# Shaping a minibinder against CheW

Our target is CheW from Sporomusa sp., a chemotaxis protein whose family couples chemoreceptors to the kinase CheA. The site is a largely hydrophobic surface of strands and loops with a few charged residues, and a 91-residue minibinder meets it with two helices.

Target sequence: MKGRVLTFYLCGVLCGIDVSRAKEMNRNVEYTVVPGAANKIAGLMNLRGQIITLFDLATILGFSRLEKRREMNCVILKARPHDSDQAGFFVDKPGDVIEVTADMCEALPASLGDIESRFIREVVKLEDSILLVLDLDKIFGA

Starting binder: MPEEMKEFFRSLKDSDFQRQLVKVYLSTLRDKMEQADGSEAAEIEEMFDFLEETIKKLIKRYKDNPEVVREFKEYLKELRELRREFRARQQ

Structure prediction before any mutation:
């Protein structure tokens, strides 16, 4: 598989999405906590008049987090054709945009620890690390 | 829990914010249903009661805006379907 991947870190793990799915990445965002909301939902933010649901992607993927995020960085996704509502998710740290080719891709390992493998589209082998490419359609629903 | 949700809805006057909030609570109910053992059934039913009452109030509030009313009516239908699924799982 070939394409450009927007990378970022979640709980020390390098993750990524198809760069074409991202609208923007924002630093130091403010958001409103929604009382009683599911753990996967971090809150709501007002982005230039548009109300966006911010998701806790680390929680969705099953990562364990012992400390709260200090920086509030998020990726805002493009609206889907049949849903004008935009969604976003927190990331711990932005990464680089990486060109991925088929020879870099590997099958999912038998175990990813507690990570929800159904949300991982593929694993990309990099020189010093691995990159988990996420399946946004499965994460945010079709 | 329902009291915190109720107070939060009261503080909001923007229909777009209220629409997104309804979506968040529908998603929350779905997650709670998938995780529930029988011990939380009463709390989940209270959340259903609150959200149904709230959506009905929002429909009345925005009665002069047909598009907003249609969106909330769709959410009310979705909520009622979800409630039927919940009750079926309880046997």
């Amino acid at each position: 598989m070939k394409g450009r991947v927007l990378t970022f870190y979640l709980c020390g793990v390098l993750c990524g999405i198809d760069v074409s799915r991202a609208k923007e990445m924002n630093r130091n965002v403010e958001y409103t906590v929604v009382p009683g909301a599911a753990n996967k939902i971090a809150g709501l933010m007002n982005l230039r008049g548009q109300i966006i649901t911010l998701f806790d992607l680390a929680t969705i993927l099953g990562f364990s987090r012992l400390e709260k995020r200090r920086e509030m960085n998020c990726v805002i996704l493009k609206a889907r054709p049949h849903d004008s509502d935009q969604a976003g998710f927190f990331v711990d740290k932005p990464g680089d945009v990486i060109e991925v080719t088929a020879d870099m891709c590997e099958a999912l390992p038998a175990s990813l620890g507690d990570i929800e493998s159904r949300f991982i589209r593929e694993v990309v082998k990099l020189e010093d690390s691995i990159l988990l490419v996420l399946d946004l359609d499965k994460i945010f629903g079709a | 829990m329902p009291e915190e949700m109720k107070e939060f809805f009261r503080s909001l006057k923007d229909s777009d914010f209220q629409r997104q909030l309804v979506k968040v609570y529908l998603s929350t109910l779905r997650d709670k249903m998938e995780q529930a053992d029988g011990s939380e059934a009463a709390e989940i039913e209270e959340m259903f009661d609150f959200l149904e009452e709230t959506i009905k109030k929002l429909i009345k509030r925005y009665k002069d805006n047909p598009e907003v009313v249609r969106e909330f009516k769709e959410y009310l239908k979705e909520l009622r379907e979800l409630r039927r699924e919940f009750r079926a799982r309880q046997q």

Every structure and binding outcome here is computed, and none is measured. Each trial mutates the best design so far, initially the starting binder.

## Contacts along helices 1 and 2

Problem 1. On helix 2, binder F17 rests against target L44 and I51, while binder T28 touches target A37 and A38 and hydrogen-bonds to the A38 backbone. Would you say F17V with T28E pushes predicted affinity up or down?

Solution. Far down. No reliable pose emerges. Shrinking a hydrophobic contact or placing a charge against the alanine loop could each be responsible.

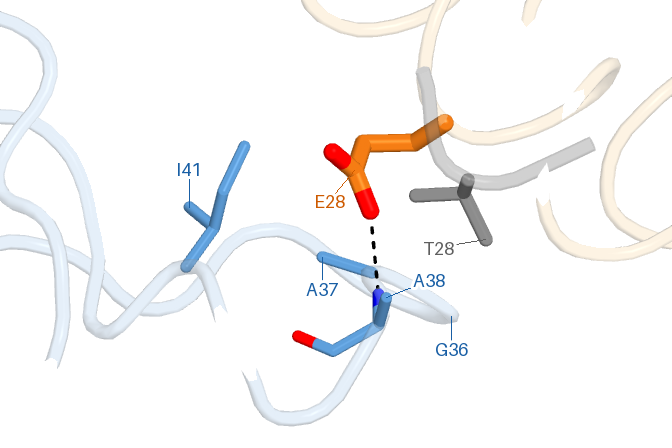
T28E beside target G36, A37, A38 and I41, with the old side chain gray, the new one orange and target residues blue. These views use one predicted model apiece and draw its polar contacts as dashes; a bond that most other predictions lack is treated as absent in the text.

Problem 2. Binder Q20 touches target I51 and hydrogen-bonds to target T53 and D85. Is Q20Y predicted to strengthen or weaken binding?

Solution. To weaken it greatly. The binder cannot be placed with confidence, perhaps because a rigid aromatic ring needs more room than glutamine does.

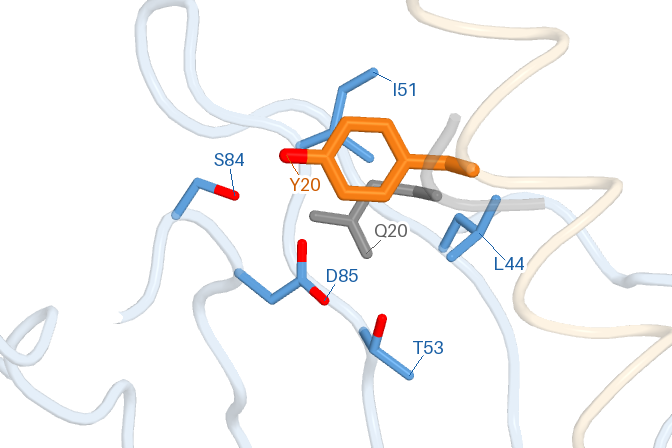
Q20Y among target L44, I51, T53 and D85.

Problem 3. On helix 1, binder E4 lies against target P35. Assess whether E4V damages binding.

Solution. It does; predicted binding suffers badly, and the pose becomes uncertain. That modest proline contact does not explain so large a loss.

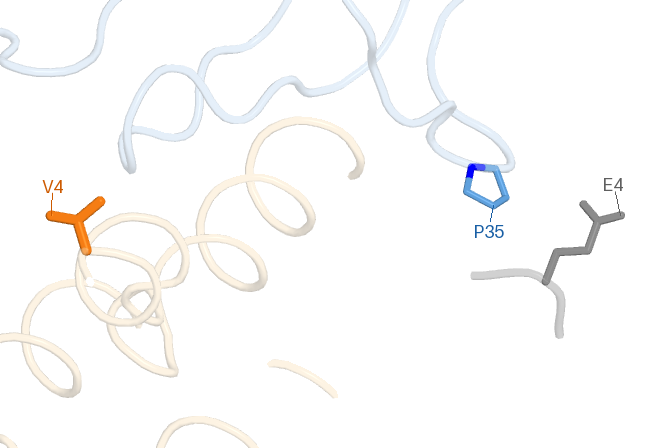
E4V near target P35, laid onto the earlier design's pose.

## Around the salt bridges

Problem 4. Binder R19 forms a salt bridge with target D85, and neighbouring Q20 contacts target I51, T53 and D85. With R19L and Q20S, is binding expected to be tighter than in the best design so far?

Solution. No; predicted binding is weaker, with no dependable pose. Leucine cannot form a salt bridge and serine may fall short of glutamine's partners, but their effects cannot be separated.

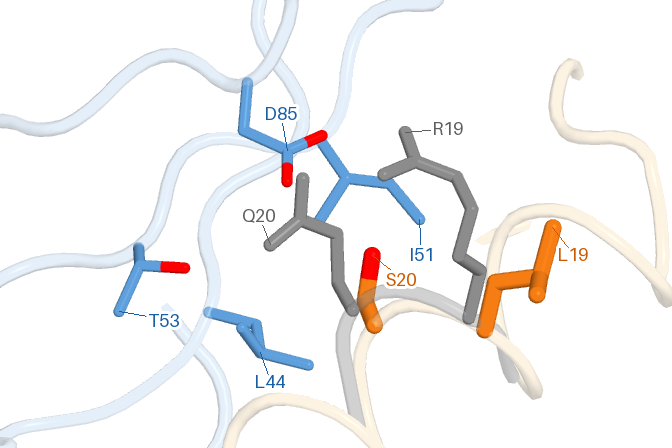
R19L and Q20S with target L44, I51, T53 and D85.

Problem 5. Binder R19 and K23, a helical turn apart, both pair with target D85. In your opinion, does R19E with K23R move affinity up or down?

Solution. Sharply down in the prediction, leaving the placement unresolved. K23R preserves a positive charge, so repulsion between the new glutamate and target D85 is plausible, though untested alone.

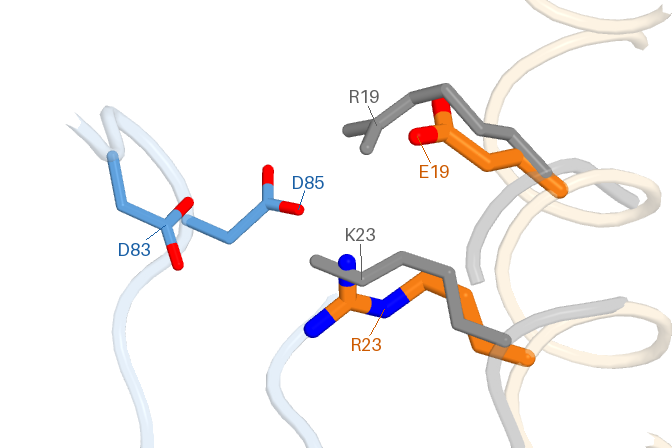
R19E and K23R near target D83 and D85, laid onto the earlier design's pose.

Problem 6. Binder E4 touches target P35, and binder R19 pairs with target D85. Are E4D and R19T together predicted to strengthen or weaken binding?

Solution. To weaken it severely. No convincing complex forms. Both side chains shorten and one loses its charge, so either contact might fail.

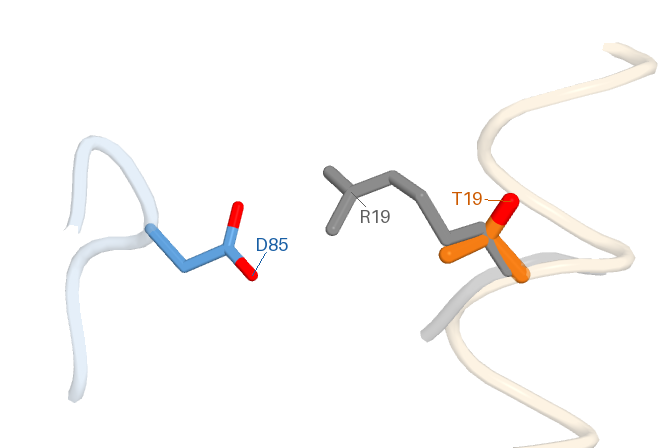
R19T near target D85, laid onto the earlier design's pose.

Problem 7. Farther along helix 2, binder D31 touches target A38 and forms a salt bridge with target K40. Judge whether D31N damages binding.

Solution. It does; modelled binding suffers, and the pose is unreliable. Asparagine keeps roughly the same shape, which suggests that the negative charge is useful here.

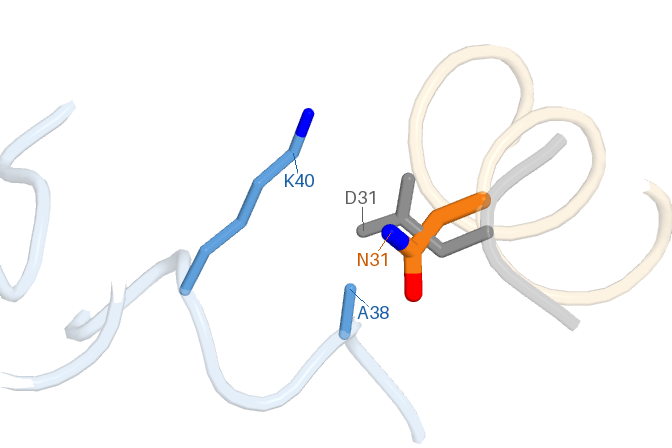
D31N beside target A38 and K40.

Problem 8. Return to binder R19 and its salt bridge with target D85. Does the R19K variant bind more tightly than the best design so far?

Solution. No; computed binding is much weaker, without a trustworthy pose. Positive charge alone seems insufficient. Arginine's reach and its broad, hydrogen-bonding guanidinium group may matter.

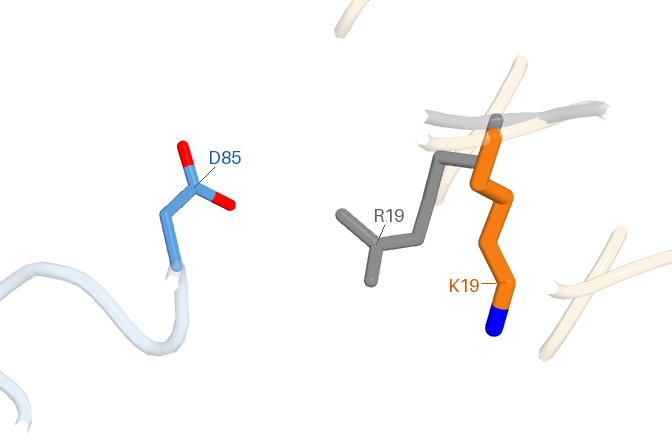
R19K beside target D85.

## The hydrophobic patch and its borders

Problem 9. Binder F8 covers target T32, V34 and P35, and binder E4 touches the same proline. Which way do you think E4K with F8R pushes affinity?

Solution. Predicted affinity falls steeply, and the binder finds no clear position. Arginine probably suits this mostly nonpolar stretch poorly, although the charge reversal at position 4 could also contribute.

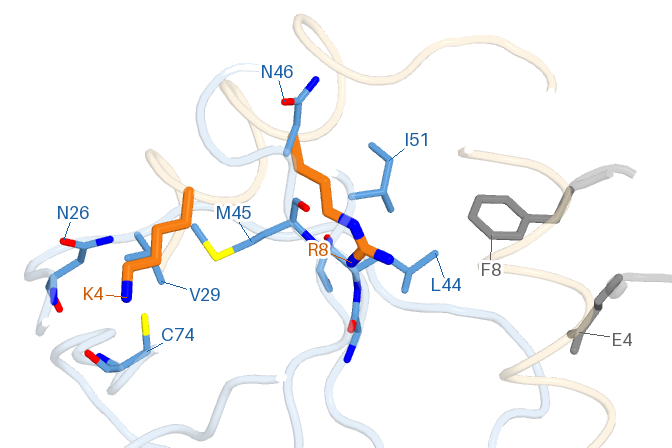
E4K and F8R laid onto the earlier design's pose, with target residues including N26, V29, L44 and I51.

Problem 10. Binder F17 contacts target L44 and I51, while binder S27 hydrogen-bonds to target K40. Is F17M with S27I predicted to strengthen or weaken binding?

Solution. To strengthen it greatly, and both mutations carry forward. Binder M17 touches target I51, binder I27 trades the hydrogen bond for packing against target I41 and F55, and binder M1 now meets target G36. Isoleucine may extend the hydrophobic interface while flexible methionine adapts to it, but neither earns the credit alone.

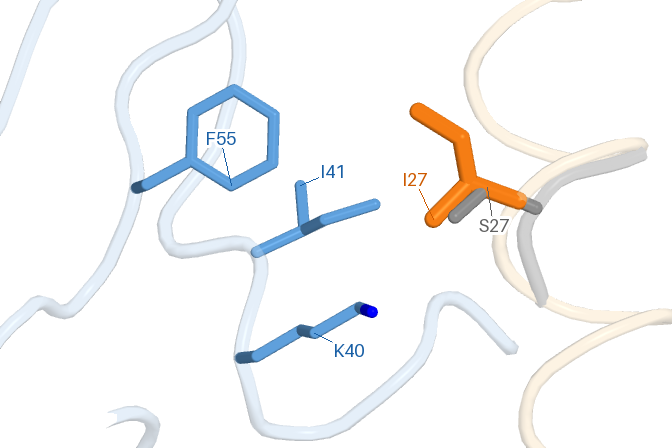
S27I with target K40, I41 and F55.

Problem 11. In this design, binder L21 rests on target V34, and binder K23 forms salt bridges with target D83 and D85. Assess whether L21T with K23E damages binding.

Solution. It does; predicted binding suffers heavily, and no secure pose remains. Glutamate facing two aspartates suggests repulsion, though this trial alone cannot separate that from the change at position 21.

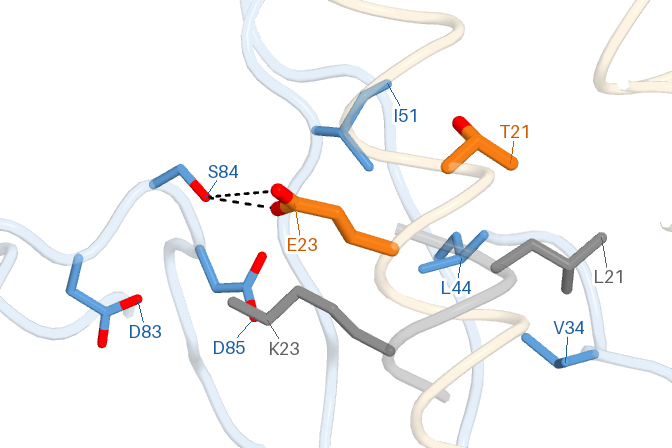
L21T and K23E with target V34, L44, D83 and D85.

Problem 12. Binder D31 still touches target A38, though it no longer bridges to target K40. Does the D31K variant bind more tightly than the best design so far?

Solution. No; modelled binding is far weaker. The lysine only grazes target A38, while binder Q20 gains packing against target D85. A positive charge near target K40 is probably unfavorable even with no salt bridge to break.

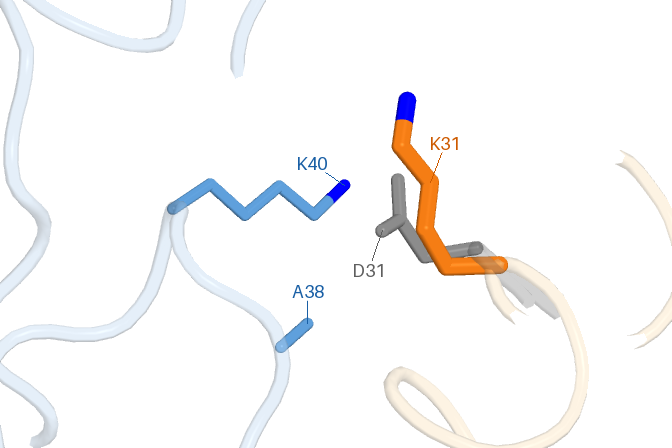
D31K beside target A38 and K40.

## The middle of helix 2

Problem 13. Binder L21 sits against target V34. Would you expect L21T alone to push predicted affinity up or down?

Solution. Up, so L21T joins F17M and S27I. Threonine only brushes target V34 and L44, but binder M17 and Q20 both gain contact with that leucine. Binder M1 leaves target G36, and binder Q20 loses its hydrogen bond to target D85. The smaller side chain may let its neighbours settle closer. This also points to K23E as the harmful mutation in trial 11.

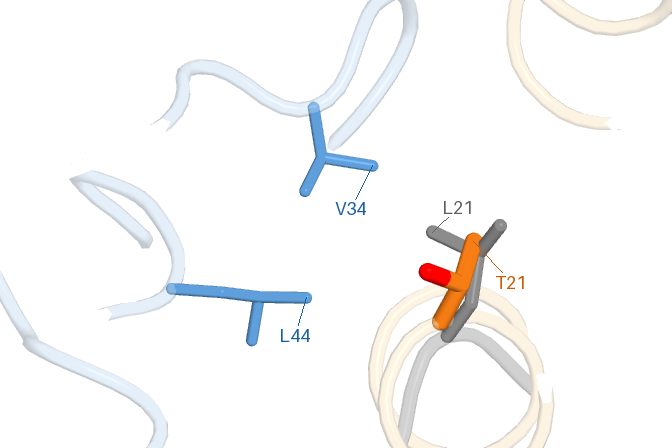
L21T beside target V34 and L44.

Problem 14. Binder V24 nestles against target V34 and I41. Is V24W predicted to strengthen or weaken binding?

Solution. To weaken it greatly. Tryptophan contacts target I41, T53 and F55 and hydrogen-bonds to T53, yet it leaves target V34, and binder Q20 loses target L44. Its bulk may disturb the seating of the helix at a cost the new contacts cannot repay.

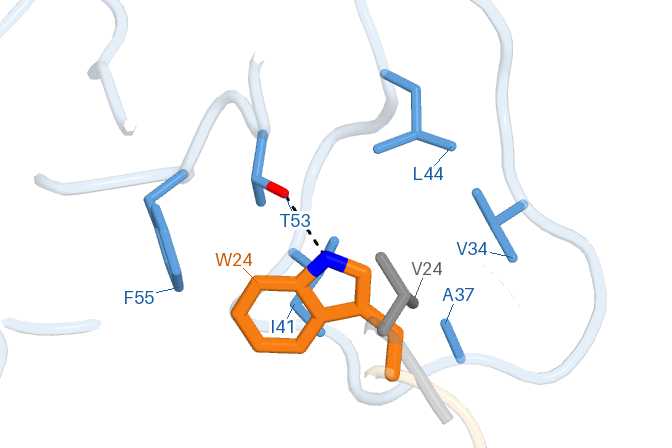
V24W among target V34, I41, L44, T53 and F55.

Problem 15. Binder Q20 now lies against target L44 and I51 and hydrogen-bonds to target T53. Decide whether Q20N damages binding.

Solution. It doesn't; predicted binding is about the same, and the best design so far keeps Q20. Asparagine retains the packing without the hydrogen bond, while binder V24 gains contact with target L44. That bond seems dispensable here, or the new packing offsets it.

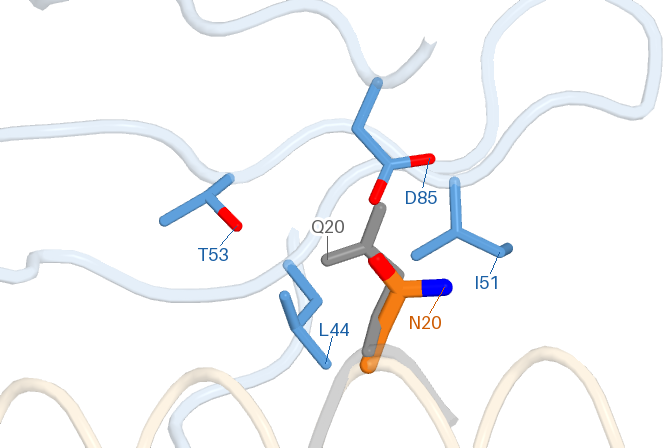
Q20N with target L44, I51, T53 and D85.

Problem 16. Binder V24 contacts target V34 and I41, while binder T28 touches target A37 and A38 and hydrogen-bonds to the latter's backbone. With V24Y and T28V, is binding tighter than in the best design so far?

Solution. No; predicted binding is much weaker, and the pose is unresolved. Tyrosine may crowd the site, as tryptophan seems to, and valine lacks threonine's hydrogen-bonding hydroxyl. Either could account for the loss.

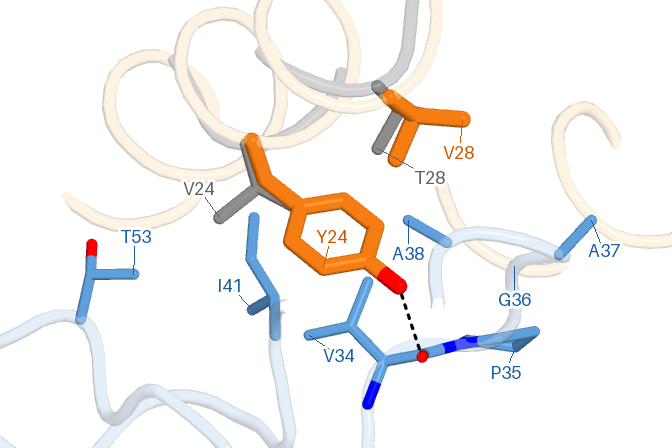
V24Y and T28V with target V34, A37, A38 and I41.

## The whole interface

The best design overall carries F17M, L21T and S27I. It is predicted to bind far better than the starting binder, with a confidently modelled interface.

Final binder: MPEEMKEFFRSLKDSDMQRQTVKVYLITLRDKMEQADGSEAAEIEEMFDFLEETIKKLIKRYKDNPEVVREFKEYLKELRELRREFRARQQ

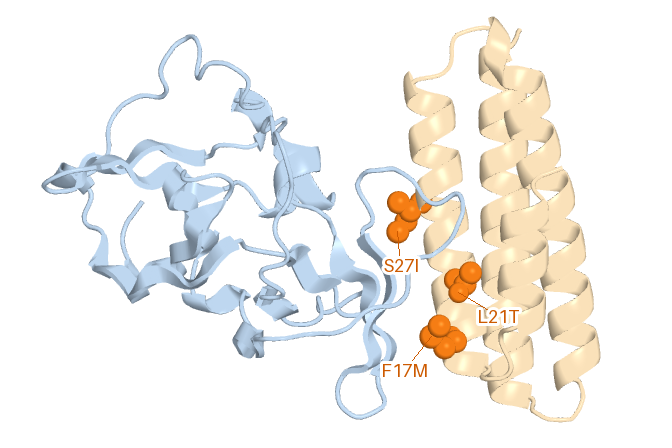
The final complex, with the target pale blue, the binder pale orange and the side chains that differ from the start as orange spheres.

What does CheW want from a binder? The predictions favor moderately sized hydrophobic side chains along helix 2: M17 against target L44 and I51, V24 against target V34 and I41, and I27 against target I41, with M17 and I27 supported only as a pair. They prefer threonine to leucine at binder position 21 and accept either glutamine or asparagine at 20.

Around this core, they favor complementary charges: binder R19 facing target D85, binder K23 facing target D83 and D85, and an acidic residue at binder position 31. Binder F8, Y25 and T28 hold the target loop from T32 to A38 through packing and backbone hydrogen bonds, although none is tested alone. Binder E4 also appears worth keeping, for reasons the contacts leave unclear.

The predictions argue against large aromatics at binder positions 20 and 24, against reversing the charges on this face of helix 2, and against replacing R19, even with lysine.